# Reading an antibody interface with a DUF4296 protein

The target was a DUF4296 domain-containing protein from Flavobacteriales, possibly a single domain of it. The site was a largely helical surface where aromatic and aliphatic side chains lay among charged ones.

Target sequence: MKIYLLILACLLFSCSNSEKKIPKNILPQTTFETVLKEIHLEEASFELNKIQDIENAKIKLSNTYFDIYKKNKISKKNFIENIDYYSKDPEKLEEMYTNILEQLTKEKSKLDQR

Starting antibody Fv: VH: QVQLQESGPGLVKPSETLSLTCTVSGFSLDNPFVHWVRQAPGKGLEWLGVIIGPRHSRYNTPFTSRLTISVDTSKNQFSLKLSSVTAADTAVYYCARTKVLVLGHWGQGTLVTVSS VL: EIVLTQSPDFQSVTPKEKVTITCRASQSVGNSLHWYQQKPDQSPKLLIKHRSTLESGIPSRFSGSGSGTDFTLTINSLEAEDAATYYCQQGREFTYTFGQGTKLEIK

A model of the two together, with the target as the first chain:
């Protein structure tokens, strides 16, 4: 009885682990979506800042990528690892960018209302 | 502003490798999403492929055996190599960058002629 | 492979008229259908993204509509500067396809 229940628990736990397990140094999908969204927002802000002061805008953009990585507790190398990981599945990658697009559309509407 | 500029040899002999460079600015090379598109004289646009991450590219099916797209972050450059070219590969070649799922930024294009 | 078929291939049009160009996909592309304008000796330029969203800086006489497999680009009072070739494009799963193009000329 006890051995059978232990075997059953191991099987259920193993299946659950397999479905939820992501490699080391890979952010959860929704977290990485946020990182990508922030990058796209800052690139859009860079284009607006270039109209006013191109040299200052270049400096701001360069610093902002590192700030996004730091805020999300990742390195440049780890960001590249995440892009590589999610790029393996084009259906998943399209889903992620559709979610990002929906969020950017909301945030653009707020900016345009000002 | 995102800027892309293609450069290359202009003339390539049949059976050789066509090599093009796209020099870029205004976005992070760690998140590249740069596409190559070509247009034969008098014809429509033909998508060749995209580099999504440093080691992940997708190619249009007819080109999977001949095409390599890569990035060199130290030079702000993307590269296209197309091997075993024929006259059918004569075209204007464009690099373009995705503005979240759409090709919002295009280079000026460079004509490559494949001729003996 | 998703094939996009545009109609017509060529159209000679009069200024101030309404112009309609269609794009039919061989299978559903959802809202992932975009329109580009290309003038002679120029790079393509994005007009309409995600079926119906006008790109910044594009005149409001351009509009897009449709769904699934059938899409339409409309120019609602043609101007002389609109003489160009127009392409639809789908990008499902980062595998892009262009329509064959529709050339508009001014009468």

Binder residues are marked HC (heavy chain) or LC (light chain), and unmarked residues belong to the target. Numbering runs sequentially along each chain and follows no antibody scheme. Every structure and outcome here came from computation, not from experiment. Each mutant was compared with the parent sequence, the best design up to that point.

## 1. LC Phe94Ser

LC Phe94Ser, in CDR-L3, came out far behind in the prediction. The phenylalanine had rested against Leu93, and the mutant could not be placed reliably on the target. A small, polar serine probably could not cover that hydrophobic side chain as the ring had.

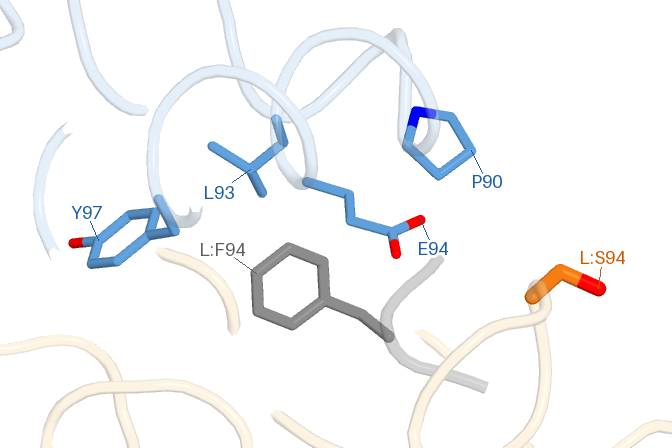
LC Phe94Ser is laid onto the parent pose, with the old side chain gray, the new one orange, and target Pro90, Leu93, Glu94 and Tyr97 blue. Dashes in these pictures mark polar contacts in a single prediction; a bond that most other predictions lack is treated as absent in the text.

## 2. HC Asn31Tyr/Phe33Tyr/Arg55Gly and LC Phe94Leu

The prediction put HC Asn31Tyr/Phe33Tyr/Arg55Gly with LC Phe94Leu far behind. In the parent sequence, HC Asn31 touched Phe79, HC Phe33 met Leu93 and Tyr97, HC Arg55 formed a salt bridge with Asp84, and LC Phe94 covered Leu93. No dependable pose emerged, and with three loops altered, no single replacement could be blamed.

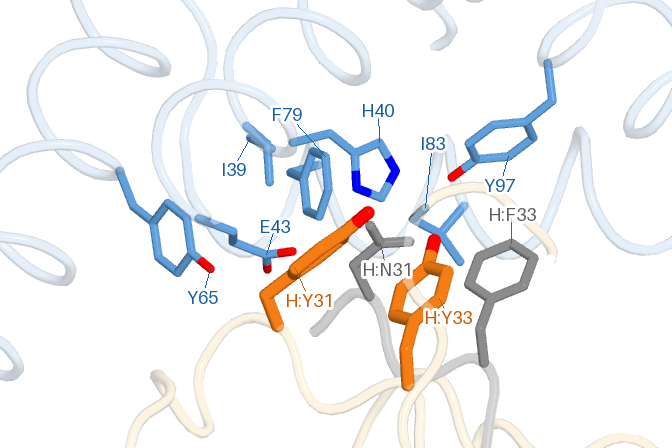
HC Asn31Tyr/Phe33Tyr is shown with target residues including His40, Phe79, Ile83 and Tyr97.

## 3. HC Phe33Trp/Ile52Leu/Gly53Leu and LC Glu93Asn

Combining HC Phe33Trp/Ile52Leu/Gly53Leu with LC Glu93Asn left the design behind in the prediction, its placement uncertain. HC Phe33 and HC Ile52 had shared Leu93, while HC Gly53 grazed Ile83 and Ser87. LC Glu93 had sat close to Glu91 and Glu94, so a neutral amide might have eased repulsion. Any such benefit may have been outweighed by added bulk in the heavy chain.

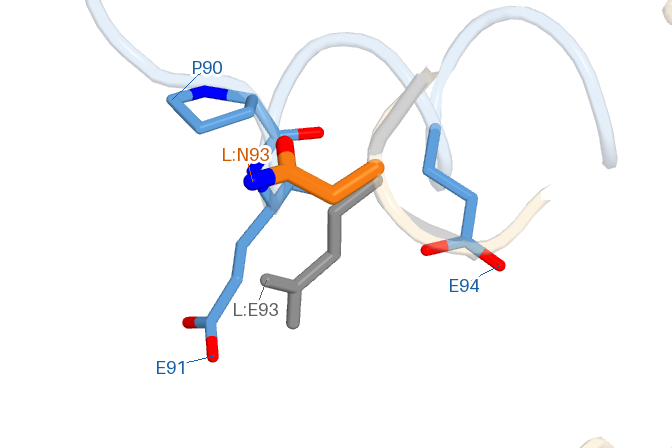
LC Glu93Asn is laid onto the parent pose beside target Pro90, Glu91 and Glu94.

## 4. HC Asp30Phe/Ile52Leu/Gly53Leu/His56Pro

HC Asp30Phe/Ile52Leu/Gly53Leu/His56Pro came out about level in the prediction and was not kept. The binder shifted: HC Asp30 had paired with Lys76, whereas HC Phe30 lay against His40, Ile100 and Leu104. HC Leu52 still met Leu93, and HC Pro56 touched Ile83 and Asp84 without the histidine's hydrogen bond. New hydrophobic packing, including HC Leu29 against Leu41, may have offset the polar losses.

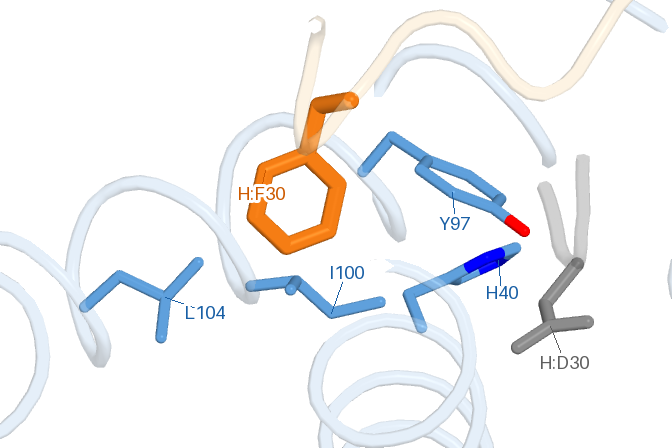
HC Asp30Phe appears in the new pose with target His40, Tyr97, Ile100 and Leu104.

## 5. HC Val100Tyr

In CDR-H3, HC Val100Tyr fell behind in the prediction. The valine had nestled against His40 and Leu101, and the mutant gave no trustworthy pose. Tyrosine's long, rigid ring and polar tip may have fitted poorly where a compact aliphatic group had sat.

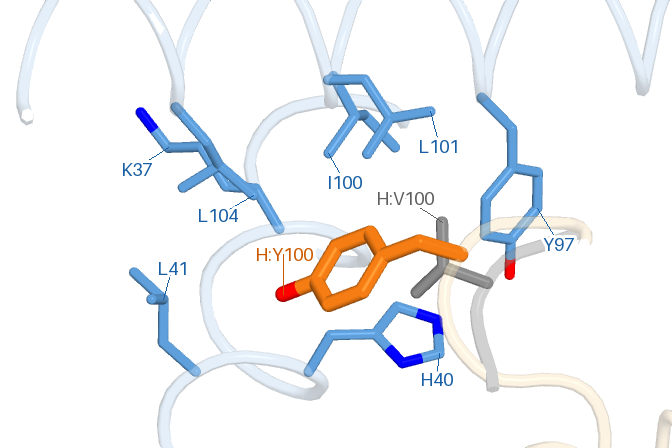
HC Val100Tyr is shown with target residues including His40, Tyr97, Leu101 and Leu104.

## 6. HC Phe27Asp/Asn31Glu/Ile52Trp and LC Arg92Val

The mutant carrying HC Phe27Asp/Asn31Glu/Ile52Trp and LC Arg92Val came out far behind in the prediction, without a settled pose. It removed the salt bridge from LC Arg92 to Glu94 and put a large ring where HC Ile52 had met Ser87 and Leu93. It also added acids to CDR-H1, near Glu43. Any of these could have contributed.

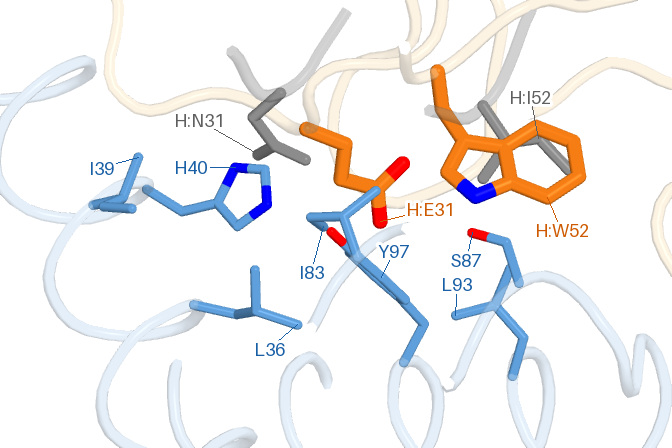
HC Asn31Glu/Ile52Trp is laid onto the parent pose near target His40, Ile83, Ser87, Leu93 and Tyr97.

## 7. HC Asp30Phe/Gly53Asn/His56Arg and LC His50Tyr

HC Asp30Phe/Gly53Asn/His56Arg with LC His50Tyr ended up behind in the prediction. Previously, HC Asp30 had paired with Lys76, HC His56 had hydrogen-bonded to the Asp84 backbone, and LC His50 had touched Leu101. The new complex was too uncertain to show which change mattered.

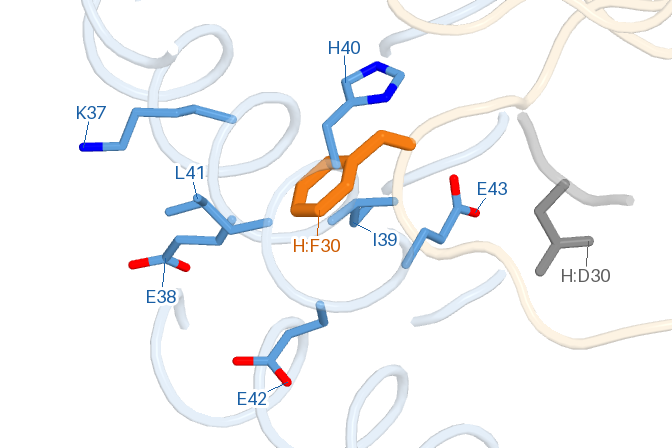
HC Asp30Phe is laid onto the parent pose, with target Lys37 through Glu43 drawn.

## 8. HC Arg55Ala

On its own, HC Arg55Ala dropped far behind in the prediction. This CDR-H2 arginine had formed a salt bridge with Asp84, for which alanine has neither the reach nor the charge. No reliable pose remained, suggesting that the charge pair helped to position the loop.

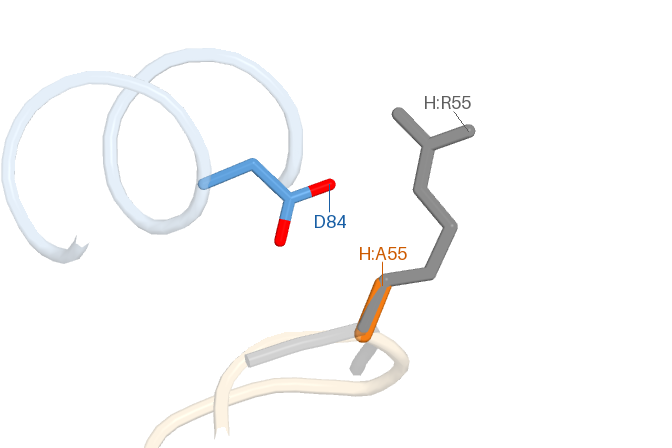
HC Arg55Ala is laid onto the parent pose opposite target Asp84.

## 9. HC Phe27Asn/Phe33Met/Lys99Glu and LC Arg92Lys

HC Phe27Asn/Phe33Met/Lys99Glu with LC Arg92Lys came out ahead in the prediction and became the parent sequence. In a shifted pose, HC Asn27 hydrogen-bonded to Ser62 and, through its backbone, to Tyr65. HC Met33 kept the contact with Tyr97 but not Leu93, and LC Lys92 only brushed Glu94, the arginine's former salt-bridge partner. Neither residue at HC 99 held a steady contact.

Elsewhere, HC Asp30 gained a hydrogen bond to Tyr69, and the HC Arg55 backbone gained one to Asp84. The improvement could not be assigned to any one replacement.

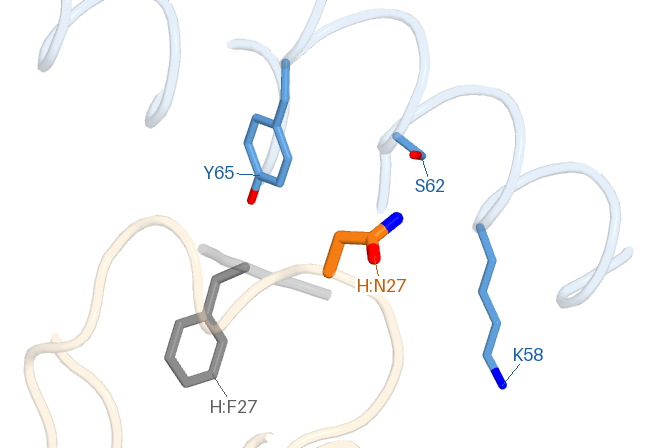
HC Phe27Asn appears in the new pose with target Lys58, Ser62 and Tyr65.

## 10. HC Arg97Ala

The prediction placed HC Arg97Ala far behind the new parent sequence. At the base of CDR-H3, the arginine had made a salt bridge with Glu43, and without it the binder could not be placed with confidence. This target acid, too, appeared to need a positive partner.

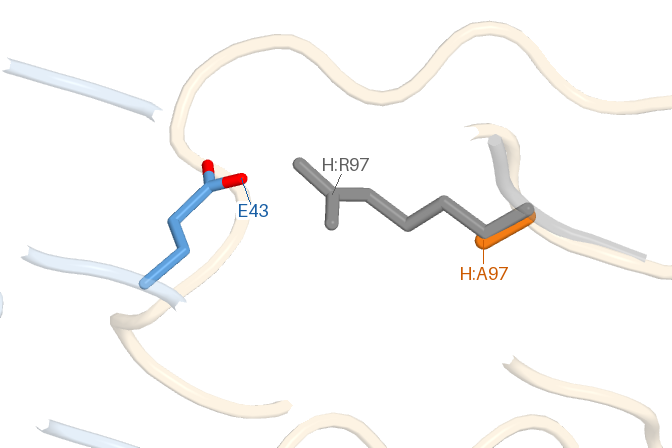
HC Arg97Ala is laid onto the parent pose opposite target Glu43.

## 11. LC Phe94Tyr

LC Phe94Tyr added only a hydroxyl, yet came out behind in the prediction. In this parent sequence the phenylalanine contacted Pro90, Leu93, Glu94 and Tyr97, of which tyrosine retained Leu93 and Glu94. Together with the serine mutant, this suggested that the patch preferred a wholly nonpolar ring.

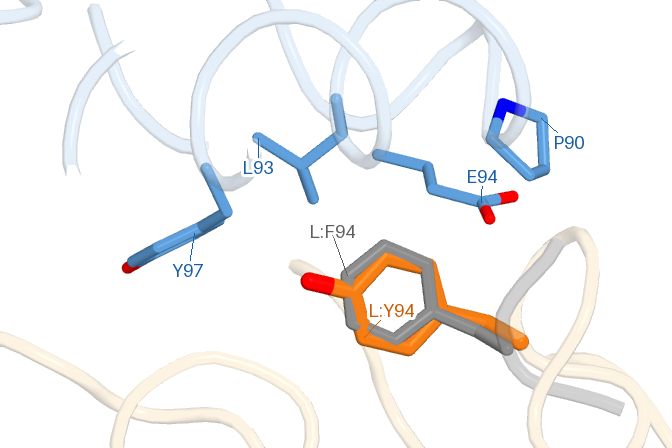
LC Phe94Tyr is shown with target Pro90, Leu93, Glu94 and Tyr97.

## 12. HC Asn27Phe

HC Asn27Phe, restoring the starting residue, came out far ahead in the prediction and was carried forward. The asparagine's hydrogen bonds disappeared, and the ring only skimmed Glu43, Leu61 and Tyr65. Nearby, HC Ser28 gained a backbone hydrogen bond to Glu43 and packing against Tyr65, while HC Asp30 traded Tyr65 and Tyr69 for Ile80.

The ring's own contacts did not explain so large a gain; it may have acted by shaping CDR-H1. A favorable group of replacements could evidently include one that was better undone.

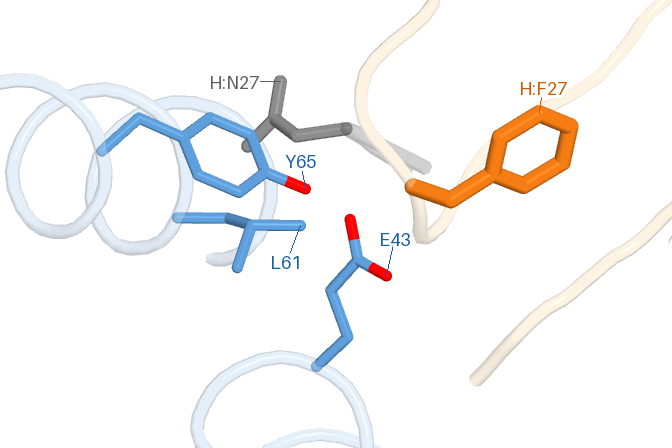
HC Asn27Phe appears in the new pose with target Glu43, Leu61 and Tyr65.

## 13. HC Pro54Phe/His56Ile/Val100Leu and LC Phe94Tyr

With HC Pro54Phe/His56Ile/Val100Leu and LC Phe94Tyr, the design fell far behind in the prediction and lacked a credible pose. HC Pro54 had fitted against Ile80, Ile83 and Asp84, and HC His56 had hydrogen-bonded to Asp84, which an isoleucine side chain cannot do. HC Val100 had met His40 and Leu101. LC Phe94Tyr had already been unfavorable alone, but the shares of this loss could not be separated.

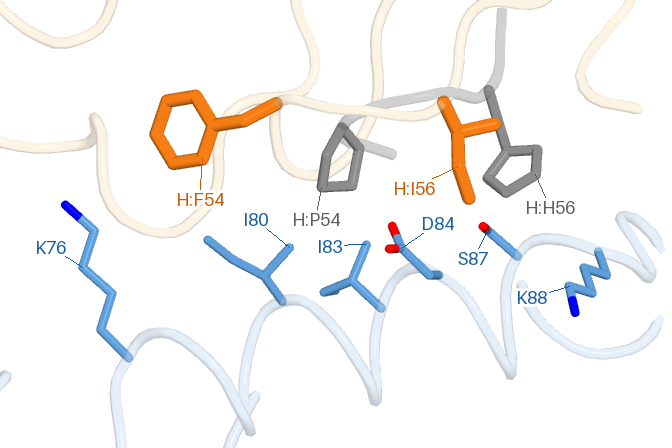
HC Pro54Phe/His56Ile is shown with target residues including Ile80, Asp84, Ser87 and Lys88.

## 14. HC Ser28Asp

HC Ser28Asp landed behind in the prediction. The serine's backbone had hydrogen-bonded to Glu43 and Tyr65, whereas aspartate made only glancing contact with Tyr65 and Lys76. HC Asp30 also lost Ile80, and HC Asn31 lost Phe79 and Ile83. An extra negative charge near Glu43 may have displaced CDR-H1.

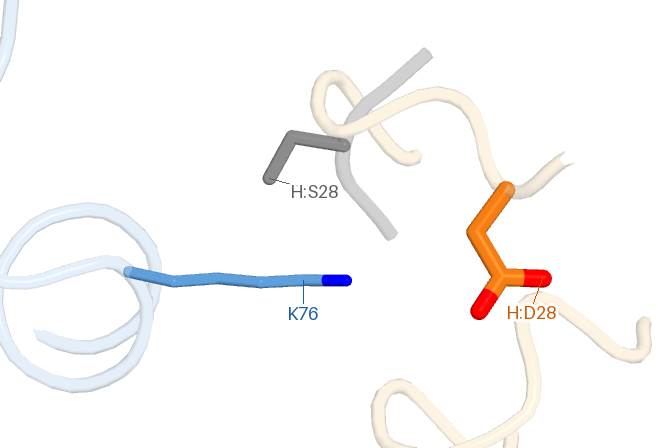
HC Ser28Asp appears in the new pose beside target Lys76.

## 15. HC Gly26Met

The CDR-H1 replacement HC Gly26Met came out behind in the prediction. Glycine had lightly touched Glu43, Leu61 and Tyr65, while methionine reached Phe46. However, HC Ser28 lost its hydrogen bond to Glu43, HC Asp30 left Ile80, and HC Asn31 left Phe79. The new packing apparently did not repay the disturbance along the loop.

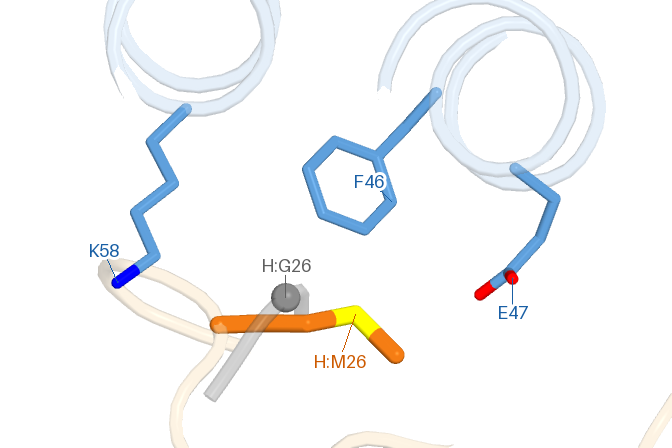
HC Gly26Met appears in the new pose with target Phe46, Glu47 and Lys58.

## 16. HC Ile52Gln

HC Ile52Gln sent the design far behind in the prediction. The CDR-H2 isoleucine had lain against Ser87 and Leu93, and the mutant had no well-defined pose. Burying an amide beside leucine was probably costly, since it would give up water for a neighbor unable to hydrogen-bond through its side chain.

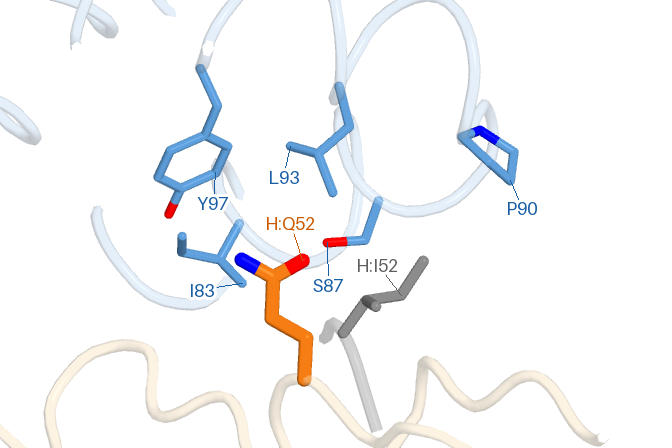
HC Ile52Gln is laid onto the parent pose among target Ile83, Ser87, Pro90, Leu93 and Tyr97.

## 17. HC Asp30Tyr

The prediction left HC Asp30Tyr behind the parent sequence. Aspartate had combined a salt bridge to Lys76 with packing against Phe79 and Ile80, while tyrosine scarcely reached Phe79 and Ile83. The pose moved, and HC Asn31 lost its packing and its hydrogen bond to Tyr97. Unlike the phenylalanine in mutant 4, this ring seemed to find no compensating surface.

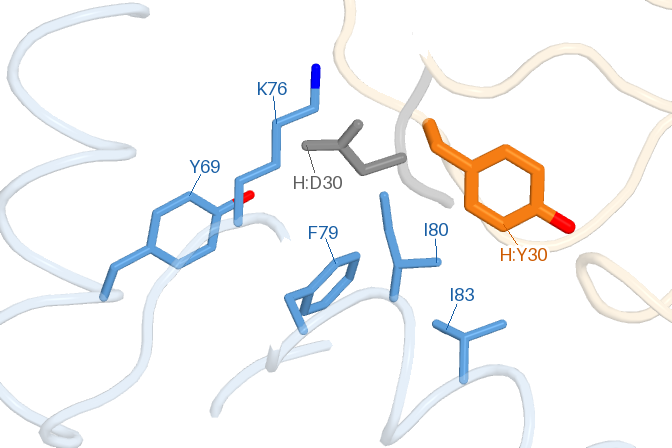
HC Asp30Tyr is shown with target Tyr69, Lys76, Phe79, Ile80 and Ile83.

## 18. HC Val100Leu

HC Val100Leu came out ahead in the prediction and was kept. Leucine retained the contact with His40 but not Leu101, while HC Ile52 gained packing against Pro90 and HC Leu101 against Glu94. A slightly longer aliphatic side chain may have seated the loops better, where tyrosine had been too bulky. In mutant 13, the accompanying replacements had hidden this benefit.

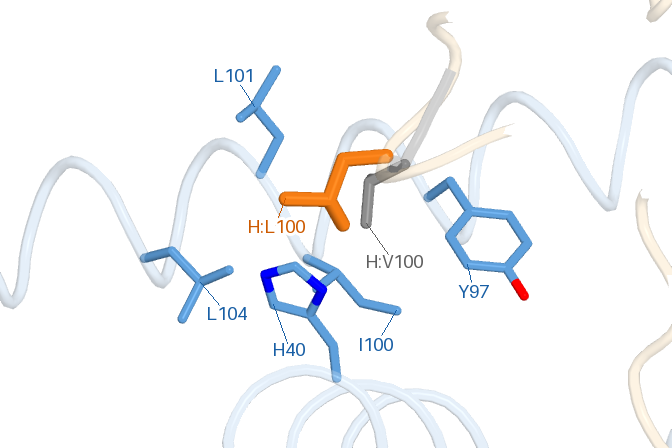
HC Val100Leu is shown with target His40, Tyr97, Ile100, Leu101 and Leu104.

## The resulting design and what the target favors

Mutant 18 was the best overall. It differed from the start by HC Phe33Met/Lys99Glu/Val100Leu and LC Arg92Lys, and came out far ahead of it in the prediction, with a confidently modelled interface.

Final sequence: VH: QVQLQESGPGLVKPSETLSLTCTVSGFSLDNPMVHWVRQAPGKGLEWLGVIIGPRHSRYNTPFTSRLTISVDTSKNQFSLKLSSVTAADTAVYYCARTELLVLGHWGQGTLVTVSS VL: EIVLTQSPDFQSVTPKEKVTITCRASQSVGNSLHWYQQKPDQSPKLLIKHRSTLESGIPSRFSGSGSGTDFTLTINSLEAEDAATYYCQQGKEFTYTFGQGTKLEIK

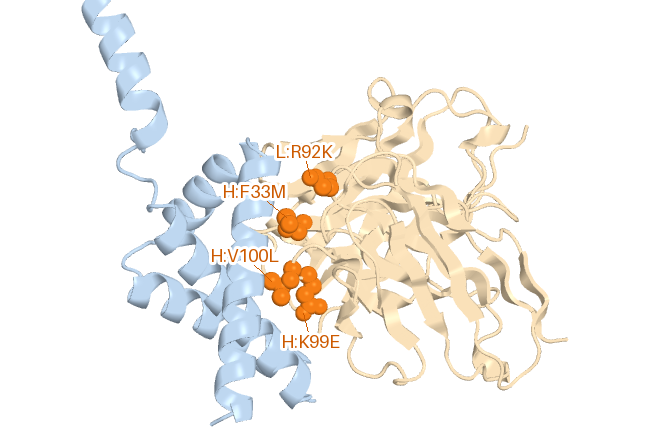
The whole final complex is shown with the target pale blue, the binder pale orange, and side chains that differ from the start as orange spheres.

The predictions favored arginines at HC 55 and HC 97, facing Asp84 and Glu43. Around Leu93 they favored nonpolar side chains, namely isoleucine at HC 52 and phenylalanine at LC 94. Against His40, HC 100 did best with leucine, followed by valine and then tyrosine.

In CDR-H1, they favored HC Gly26, HC Phe27 and HC Ser28 near Glu43 and Tyr65, with HC Asp30 paired to Lys76. HC His56 supplied hydrogen bonds to Asp84 but was never changed alone. Likewise, HC Met33, HC Glu99 and LC Lys92 were supported only as a group.

The changes to avoid, by these predictions, were removing either of those arginines, putting polar groups against Leu93, and gaining a local contact at the expense of the rest of CDR-H1.